User: The target is dTDP-4-dehydrorhamnose 3,5-epimerase, from Pseudomonadota, and the binder is a 68-residue minibinder.

Target sequence: MTIKVRKSIFTDILVLAPSRHIDDRGFFSESWNSRDMQVAGIQFNWVQENHSFSKSAGTIRGLHYQIPPHAQTKLVRCGRGSFKDIFVDIRMSSETYGQWGSEIISFDEGNQILVPEGFAHGFITLEPNTEIIYKCSDFYDPASEGTISYQDPDLSIDWGLSEKPTLVSPKDQNGLRFQDLISPFK

Starting design: SRRIILPLLRELALAIWDKDEEGAKRIIEKLKPYVNPKEAEVLEKMENQIFPFKFVPIQEFVRVMQEE

Computed backbone of the complex, before any changes:
């Protein structure tokens, strides 16, 4: 078996561990294999892959979603370093609506996280020179993009920050209050 | 105000989910007394653009409301 589903969170978030084949040169890993994903019950039409590089630890992106018909499922992995992946259940009929969770994703662990549509998604880098690579089930669409404030007091997300400065884009600094969210996800 | 507008927008989102055109139109009419002039402009665009059952106009309205 070339991939292990380690756990689920909020029912539909999946933490995955592709196998690594280690020798004196390092390792080889099929970081994604459509047949193994299909056997695990994961079958999406991946149309875009993104790569971010963050020089500093404490770089935040999020919380992002896209609304139908351009909703996105994301399969997220670490290329270098480590990050804390953050997800918020925004499915209006969910028993966990408005709850957030986190998972540490790292190069050393080799884990990945599947974040379905219906979740707002973000991360904070935990090391300098962190690379985050993810596949998307739909293209970036600016008109469909929504942003929830990473500092929302009702969500009260623990990014792991104390008083250290963080790098956050102007758009992500101006995210919507969660109480004002009209979620497009049922 | 937001206390009145937000519940109506939630009902509108449910009407869009249920593909209830007449319900959606009634909710848009209920919104009109509570919106400021800037919001009213966006609401008028919403009436013309929300069909066939789109969520983007609702999100655009919320963005304008947030700018207040």
């Amino acid at each position: 078996m070339t991939i292990k589903v380690r756990k689920s969170i909020f029912t539909d978030i999946l933490v995955l561990a592709p196998s690594r084949h280690i020798d004196d040169r390092g390792f080889f890993s099929e970081s994604w294999n459509s047949r193994d994903m299909q056997v695990a019950g994961i079958q999406f039409n991946w149309v875009q892959e993104n790569h971010s590089f963050s020089k500093s630890a404490g770089t935040i992106r999020g919380l992002h979603y896209q609304i139908p018909p351009h909703a996105q499922t994301k399969l997220v992995r670490c290329g270098r370093g480590s990050f804390k992946d953050i997800f918020v259940d925004i499915r209006m009929s969910s028993e966990t609506y408005g709850q957030w969770g986190s998972e540490i994703i790292s190069f050393d662990e080799g884990n990945q996280i599947l974040v379905p549509e219906g979740f707002a998604h973000g991360f904070i880098t935990l090391e300098p020179n962190t690379e985050i690579i993810y596949k998307c089930s739909d293209f970036y669409d600016p008109a469909s993009e929504g942003t929830i404030s990473y500092q929302d007091p009702d969500l009260s997300i623990d990014w792991g920050l104390s008083e250290k400065p963080t790098l956050v884009s102007p758009k992500d600094q101006n995210g919507l209050r969660f109480q004002d969210l009209i979620s497009p996800f049922k | 105000s937001r206390r009145i507008i937000l519940p109506l927008l939630r009902e509108l989102a449910l009407a869009i989910w249920d593909k209830d055109e007449e319900g959606a139109k009634r909710i848009i009419e209920k919104l009109k007394p509570y919106v400021n002039p800037k919001e009213a402009e966006v609401l008028e665009k919403m009436e013309n653009q929300i069909f066939p059952f789109k969520f983007v106009p609702i999100q655009e309205f919320v963005r304008v409301m947030q700018e207040e």

How does this design sit on the target?

Advisor: It uses its first and fourth helices. On helix 1, Arg2 and Asp18 form salt bridges with the target's Asp180 and Lys186, while Leu6, Leu9 and Trp17 lie against target Asp180, Ile182 and Pro184 to Lys186, respectively. On helix 4, Phe55, Val56, Ile58 and Val62 cover target Pro184, Ile67, Ile182 and Leu176, and Gln59, Arg63 and Gln66 add hydrogen bonds.

All structures and binding outcomes here are computed, not measured. Each step makes swaps in the binder and is compared with the reference, the best design so far.

User: What do Phe53Tyr and Glu67Ala do?

Advisor: Predicted binding is reduced. Neither the loop residue Phe53 nor Glu67 on helix 4 touches the target steadily, and the variant cannot be placed with confidence, so the contacts offer no explanation.

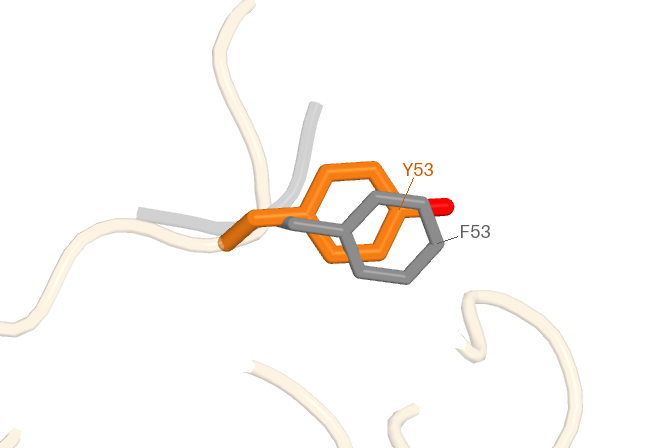
Phe53Tyr is shown with no target residue near enough to draw; in close-ups, old side chains are gray, new ones orange and target residues blue. Dashes in these pictures mark polar contacts in a single prediction; the text follows the consensus of the predictions, so the two can differ.

User: What about Leu9Thr with Leu14Met, both on helix 1?

Advisor: The modelled interaction gets much weaker, with no reliable pose. Leu9 rests on the target's Ile182, whereas Leu14 has no steady partner. A shorter, more polar threonine may cover that isoleucine poorly, though either swap could be responsible.

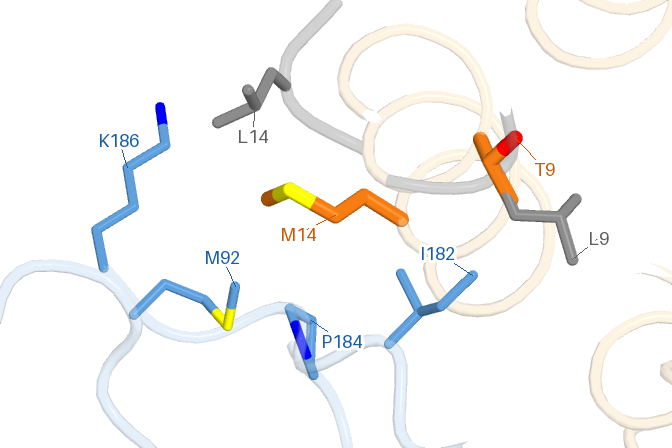
Leu9Thr and Leu14Met are shown with target Met92, Ile182, Pro184 and Lys186.

User: And Leu6Glu with Phe55Tyr?

Advisor: This is a far poorer predicted binder, and its placement is uncertain. Leu6 lies against the target's Asp180, which could repel a glutamate. Phe55 meets target Pro184, and the effect of adding a hydroxyl cannot be separated out here.

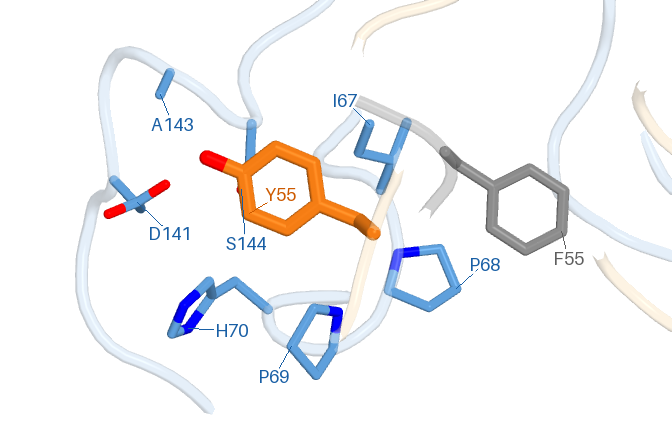
Phe55Tyr is overlaid on the reference pose, near target Ile67, Pro68, Pro69 and His70.

User: How do Ala13Val and Arg63Lys fare?

Advisor: Predicted binding is improved, and this becomes the reference. Val13 on helix 1 grazes target Pro184 as well as Ile182 and Ser183, which alanine already brushes. Lys63 keeps arginine's hydrogen bond to the backbone of target Glu145. Elsewhere, Leu6 and Arg10 settle against target Ile182 and Phe55 reaches target Pro68, while Asp18 loses its salt bridge. Better nonpolar packing may outweigh that loss, but neither swap can be credited alone.

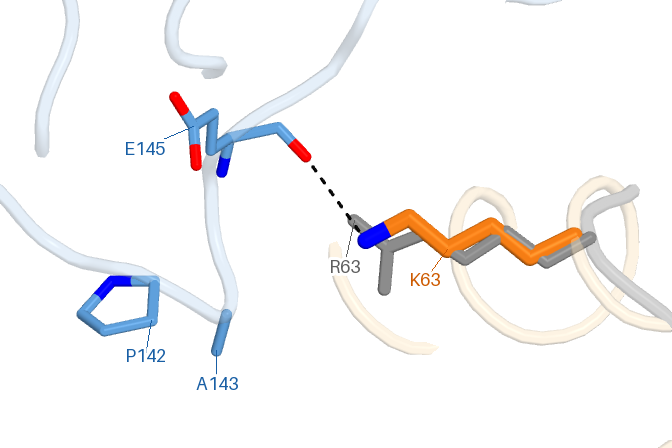
Arg63Lys is shown with target Pro142, Ala143 and Glu145.

User: What happens with Arg10Glu and Lys63Arg?

Advisor: The modelled interaction gets weaker, and the pose is unresolved. Besides touching target Ile182, Arg10 donates a hydrogen bond to the backbone of target Gln179, which glutamate cannot do. That is a plausible cause, although returning to Arg63 may also cost something.

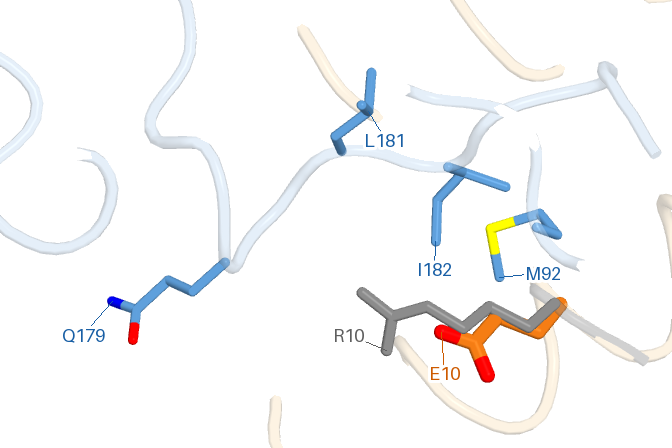
Arg10Glu is shown with target Met92, Gln179, Leu181 and Ile182.

User: What does Phe55Tyr do by itself?

Advisor: Predicted binding is greatly reduced. Phe55 sits against the target's Pro68 and Pro184, and proline rings make good partners for an aromatic face. The added hydroxyl seems poorly accommodated in this version of the binder, but without a trustworthy pose the reason is unclear.

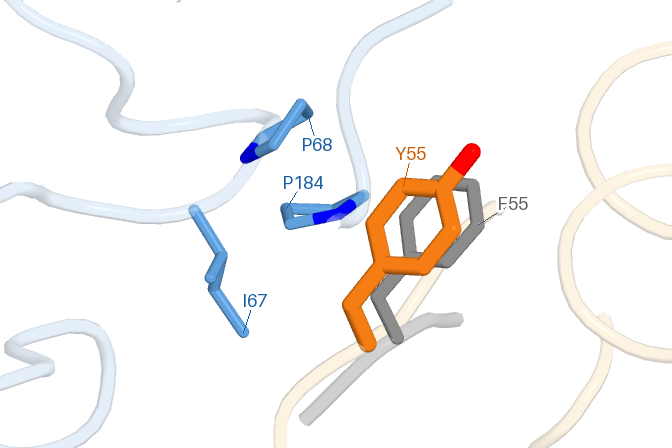
Phe55Tyr is shown with target Ile67, Pro68 and Pro184.

User: How about Leu9Asp with Val56Phe?

Advisor: The result is a much poorer predicted binder with no dependable pose. Aspartate would put a charge against the target's nonpolar Ile182, and phenylalanine may be too bulky where Val56 meets target Ile67 and Ala143. Either could do the damage.

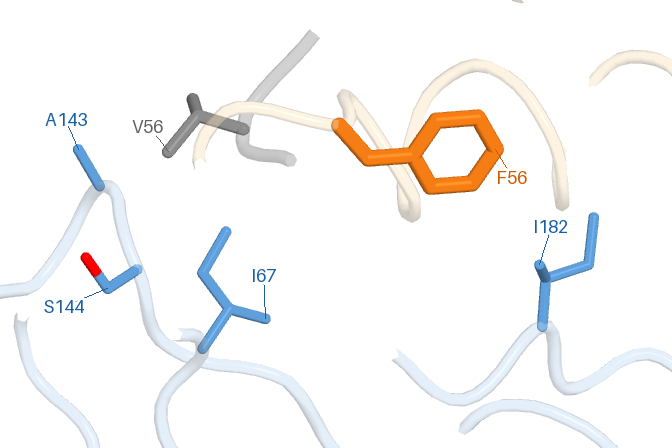
Val56Phe is shown with target Ile67, Ala143, Ser144 and Ile182.

User: And Leu6Ser with Lys63Glu?

Advisor: Predicted binding falls sharply, leaving the placement in doubt. Serine offers little of the surface that Leu6 lays against target Asp180 and Ile182. Glutamate cannot donate lysine's hydrogen bond to target Glu145 and brings a like charge near it, so both swaps are suspects.

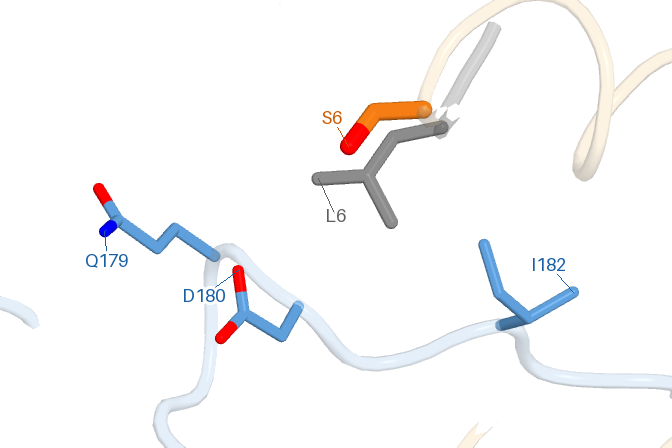
Leu6Ser is overlaid on the reference pose, near target Gln179, Asp180 and Ile182.

User: What comes of Leu6Phe, Leu9Tyr and Gln59Arg together?

Advisor: The modelled interaction gets far weaker, and no convincing pose emerges. Two aromatic rings may crowd the target's Ile182, which both leucines touch. Gln59 lies against target Ile67 and hydrogen-bonds to target Tyr65 and the backbone of Ser144 and Glu145, a spot that may not suit a longer, charged arginine.

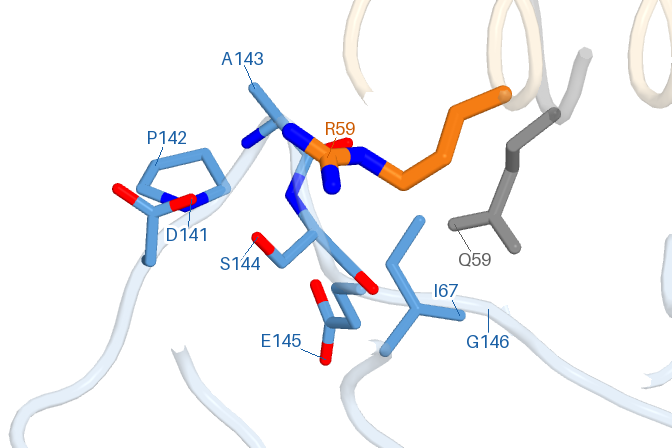
Gln59Arg is overlaid on the reference pose, near target Ile67, Ala143, Ser144 and Glu145.

User: What about Val13Phe with Lys63His?

Advisor: Predicted binding is much reduced, with no clear pose. Val13 only skims target Ile182 to Pro184, but that need not leave room for a ring. Histidine, shorter and mostly uncharged, may also miss the backbone of target Glu145 that lysine reaches.

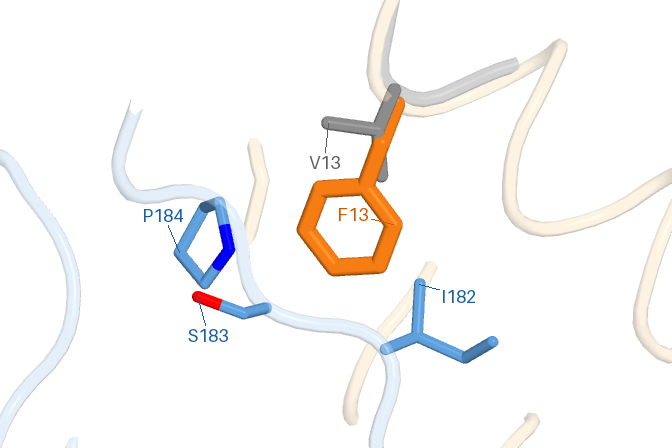
Val13Phe is overlaid on the reference pose, near target Ile182, Ser183 and Pro184.

User: How do Leu9Met and Gln59Ser do?

Advisor: They give a far poorer predicted binder that cannot be reliably positioned. Methionine is still nonpolar, but more flexible than the leucine against target Ile182. Serine is probably too short to cover target Ile67 as Gln59 does, though the pair leaves the cause open.

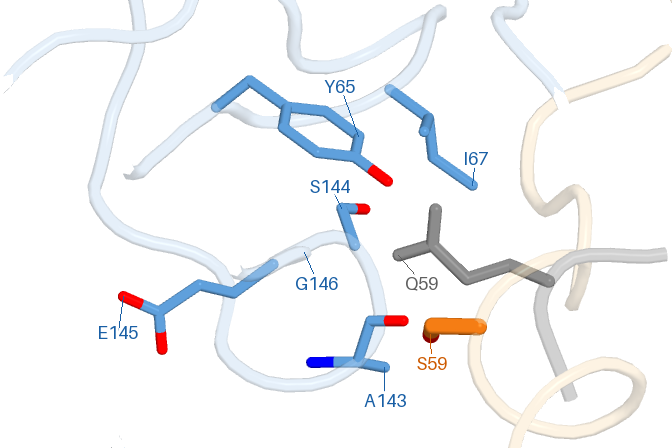
Gln59Ser is shown with target Tyr65, Ile67, Ser144 and Glu145.

User: And Arg2Leu with Phe55Glu?

Advisor: The modelled interaction weakens greatly, and the pose is uncertain. Leucine cannot form Arg2's salt bridge with the target's Asp180, and glutamate replaces the ring against target Pro68 and Pro184 with a charge. Both losses could matter.

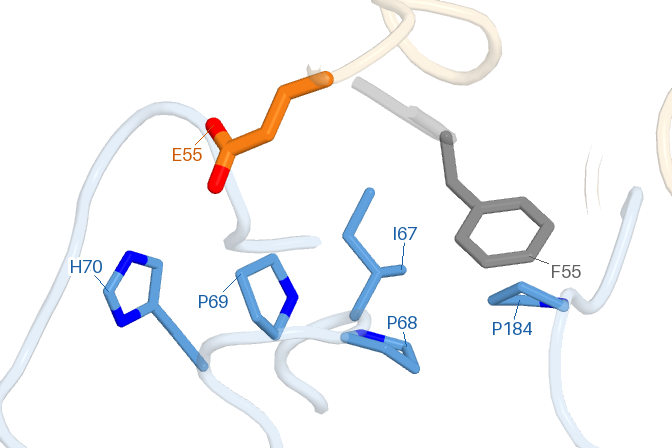
Phe55Glu is overlaid on the reference pose, near target Ile67, Pro68 and Pro184.

User: What happens with Phe55Tyr and Gln59Leu?

Advisor: Predicted binding is improved, and both swaps enter the reference. Tyr55 keeps the contacts with target Pro68 and Pro184 and adds Ile67. Leu59 gives up glutamine's hydrogen bonds and nestles against target Ile67 and Ser144.

The two residues lie one helical turn apart and may form a joint hydrophobic patch over that isoleucine. Since Phe55Tyr alone greatly reduces predicted binding, Leu59 evidently changes the result, but it is not tested without the tyrosine.

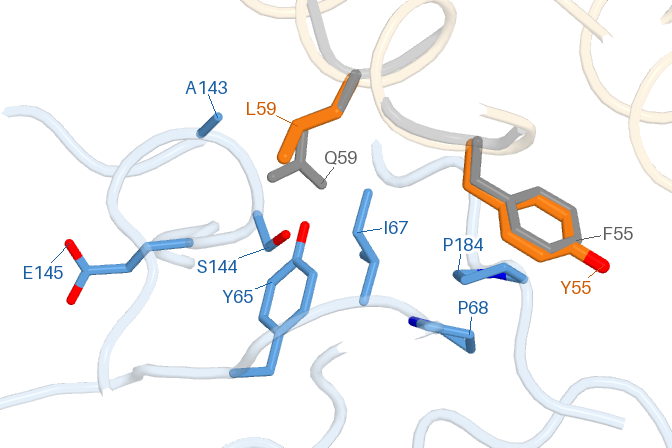
Gln59Leu and Phe55Tyr are shown with target Tyr65, Ile67, Pro68, Ser144 and Pro184.

User: What does Phe53Tyr do on its own?

Advisor: It makes a better predicted binder and is carried forward. Where phenylalanine has no steady partner, Tyr53 leans on the target's Pro69, which probably extends the interface. Its earlier pairing with Glu67Ala may go the other way because of that partner swap or the different reference.

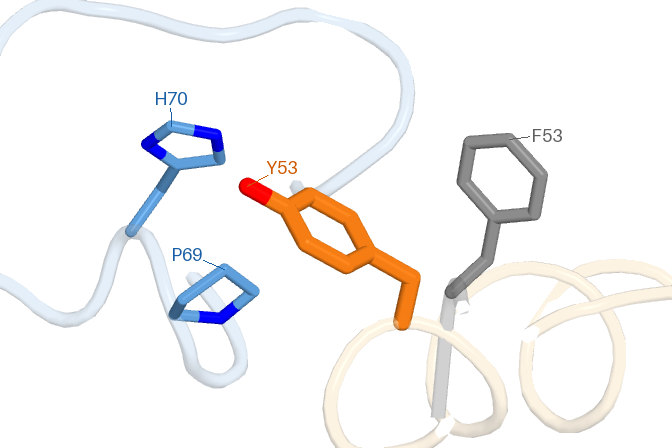
Phe53Tyr is shown with target Pro69 and His70.

User: How about Lys25Glu with Phe51His?

Advisor: Predicted binding drops steeply, and no pose is well supported. Neither Lys25 on helix 2 nor the loop residue Phe51 has a steady target contact, so the interface does not explain it. An effect on the binder's own fold is conceivable.

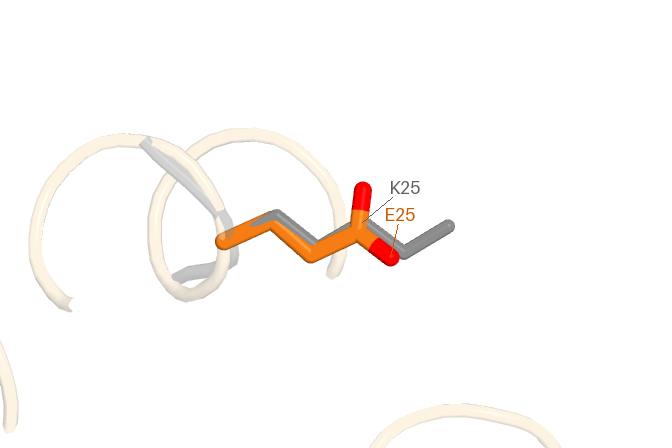
Lys25Glu is overlaid on the reference pose, with no target residue near enough to draw.

User: And Arg3Pro with Tyr55Phe?

Advisor: The modelled interaction gets weaker. Phe55 still meets target Pro68 and Pro184 but loses Ile67, and Tyr53 comes away from target Pro69. This fits a preference for tyrosine alongside Leu59. Position 3 has no steady contact either way, but proline could disturb helix 1 and share the blame.

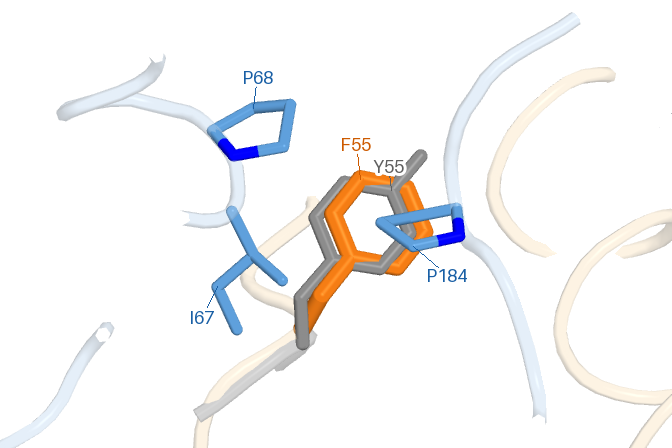
Tyr55Phe is shown with target Ile67, Pro68 and Pro184.

User: What do Ile16Tyr, Asn48Arg and Gln49Ala do?

Advisor: This is a better predicted binder, so all three are kept. They sit on helix 1, helix 3 and a loop, and none touches the target steadily before or after. Tyr53 even loses its contact with target Pro69, as does Ile58 with target Ile182, so the contacts do not account for the gain.

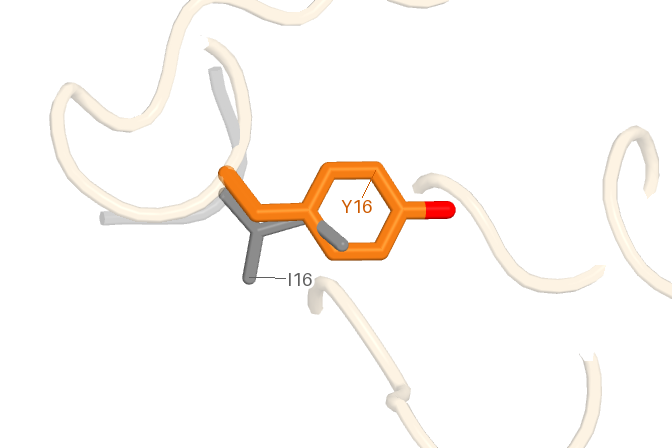
Ile16Tyr is shown with no target residue near enough to draw.

User: What about Tyr34Arg with Glu39Gln?

Advisor: The modelled interaction gets stronger, making this the reference. These positions, on helices 2 and 3, have no steady target contacts in either form. However, Pro52 and Tyr53 now both meet target Pro69, and Ile58 returns to target Ile182, which suggests an indirect effect on how the binder sits.

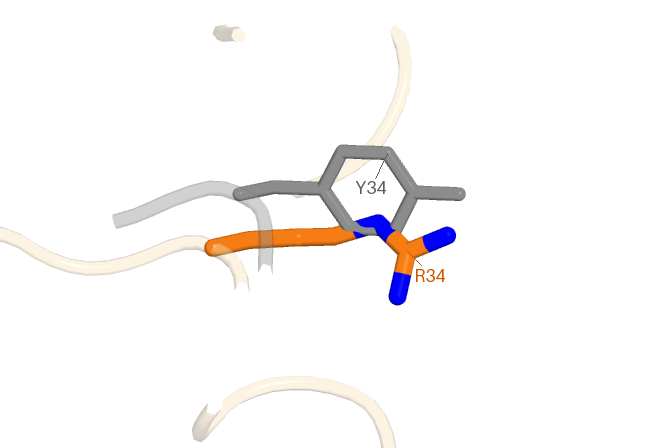
Tyr34Arg is shown with no target residue near enough to draw.

User: Which design is best overall?

Advisor: That last reference, a far better predicted binder than the start, with a confidently modelled interface. It carries Ala13Val, Ile16Tyr, Tyr34Arg, Glu39Gln, Asn48Arg, Gln49Ala, Phe53Tyr, Phe55Tyr, Gln59Leu and Arg63Lys.

Final design: SRRIILPLLRELVLAYWDKDEEGAKRIIEKLKPRVNPKQAEVLEKMERAIFPYKYVPILEFVKVMQEE

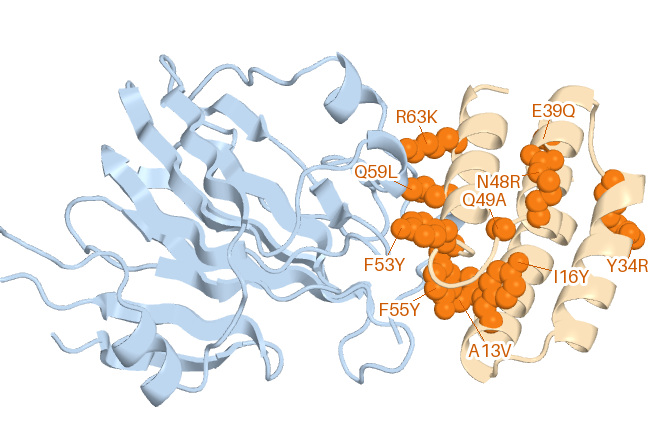
The final complex shows the target in pale blue and the binder in pale orange, with side chains that differ from the start as orange spheres.

User: So what does this target want from a binder?

Advisor: The predictions favor nonpolar cover of its loops. Target Ile182 is central, met by the binder's Leu6, Leu9, Ile58, Val62 and the stem of Arg10, with a small Val13 nearby. Aromatic rings suit the target's prolines: Trp17 on Pro184, Tyr55 on Pro68 and Pro184, and Tyr53 on Pro69. Tyr55 is favored in the company of Leu59, which covers target Ile67.

Around that core, the favored design has Arg2 pairing with target Asp180, and Arg10, Lys63 and Gln66 hydrogen-bonding to the target's backbone at Gln179 and Leu181, at Glu145, and at Asn174 and Gly175, respectively.

The predictions disfavor Tyr55 alongside Gln59. They also argue against acidic residues at binder positions 6, 9, 10, 55 and 63, small polar ones at 6, 9 and 59, and bulky rings at 6, 9, 13 and 56, though each of those warnings rests on swaps made in combination.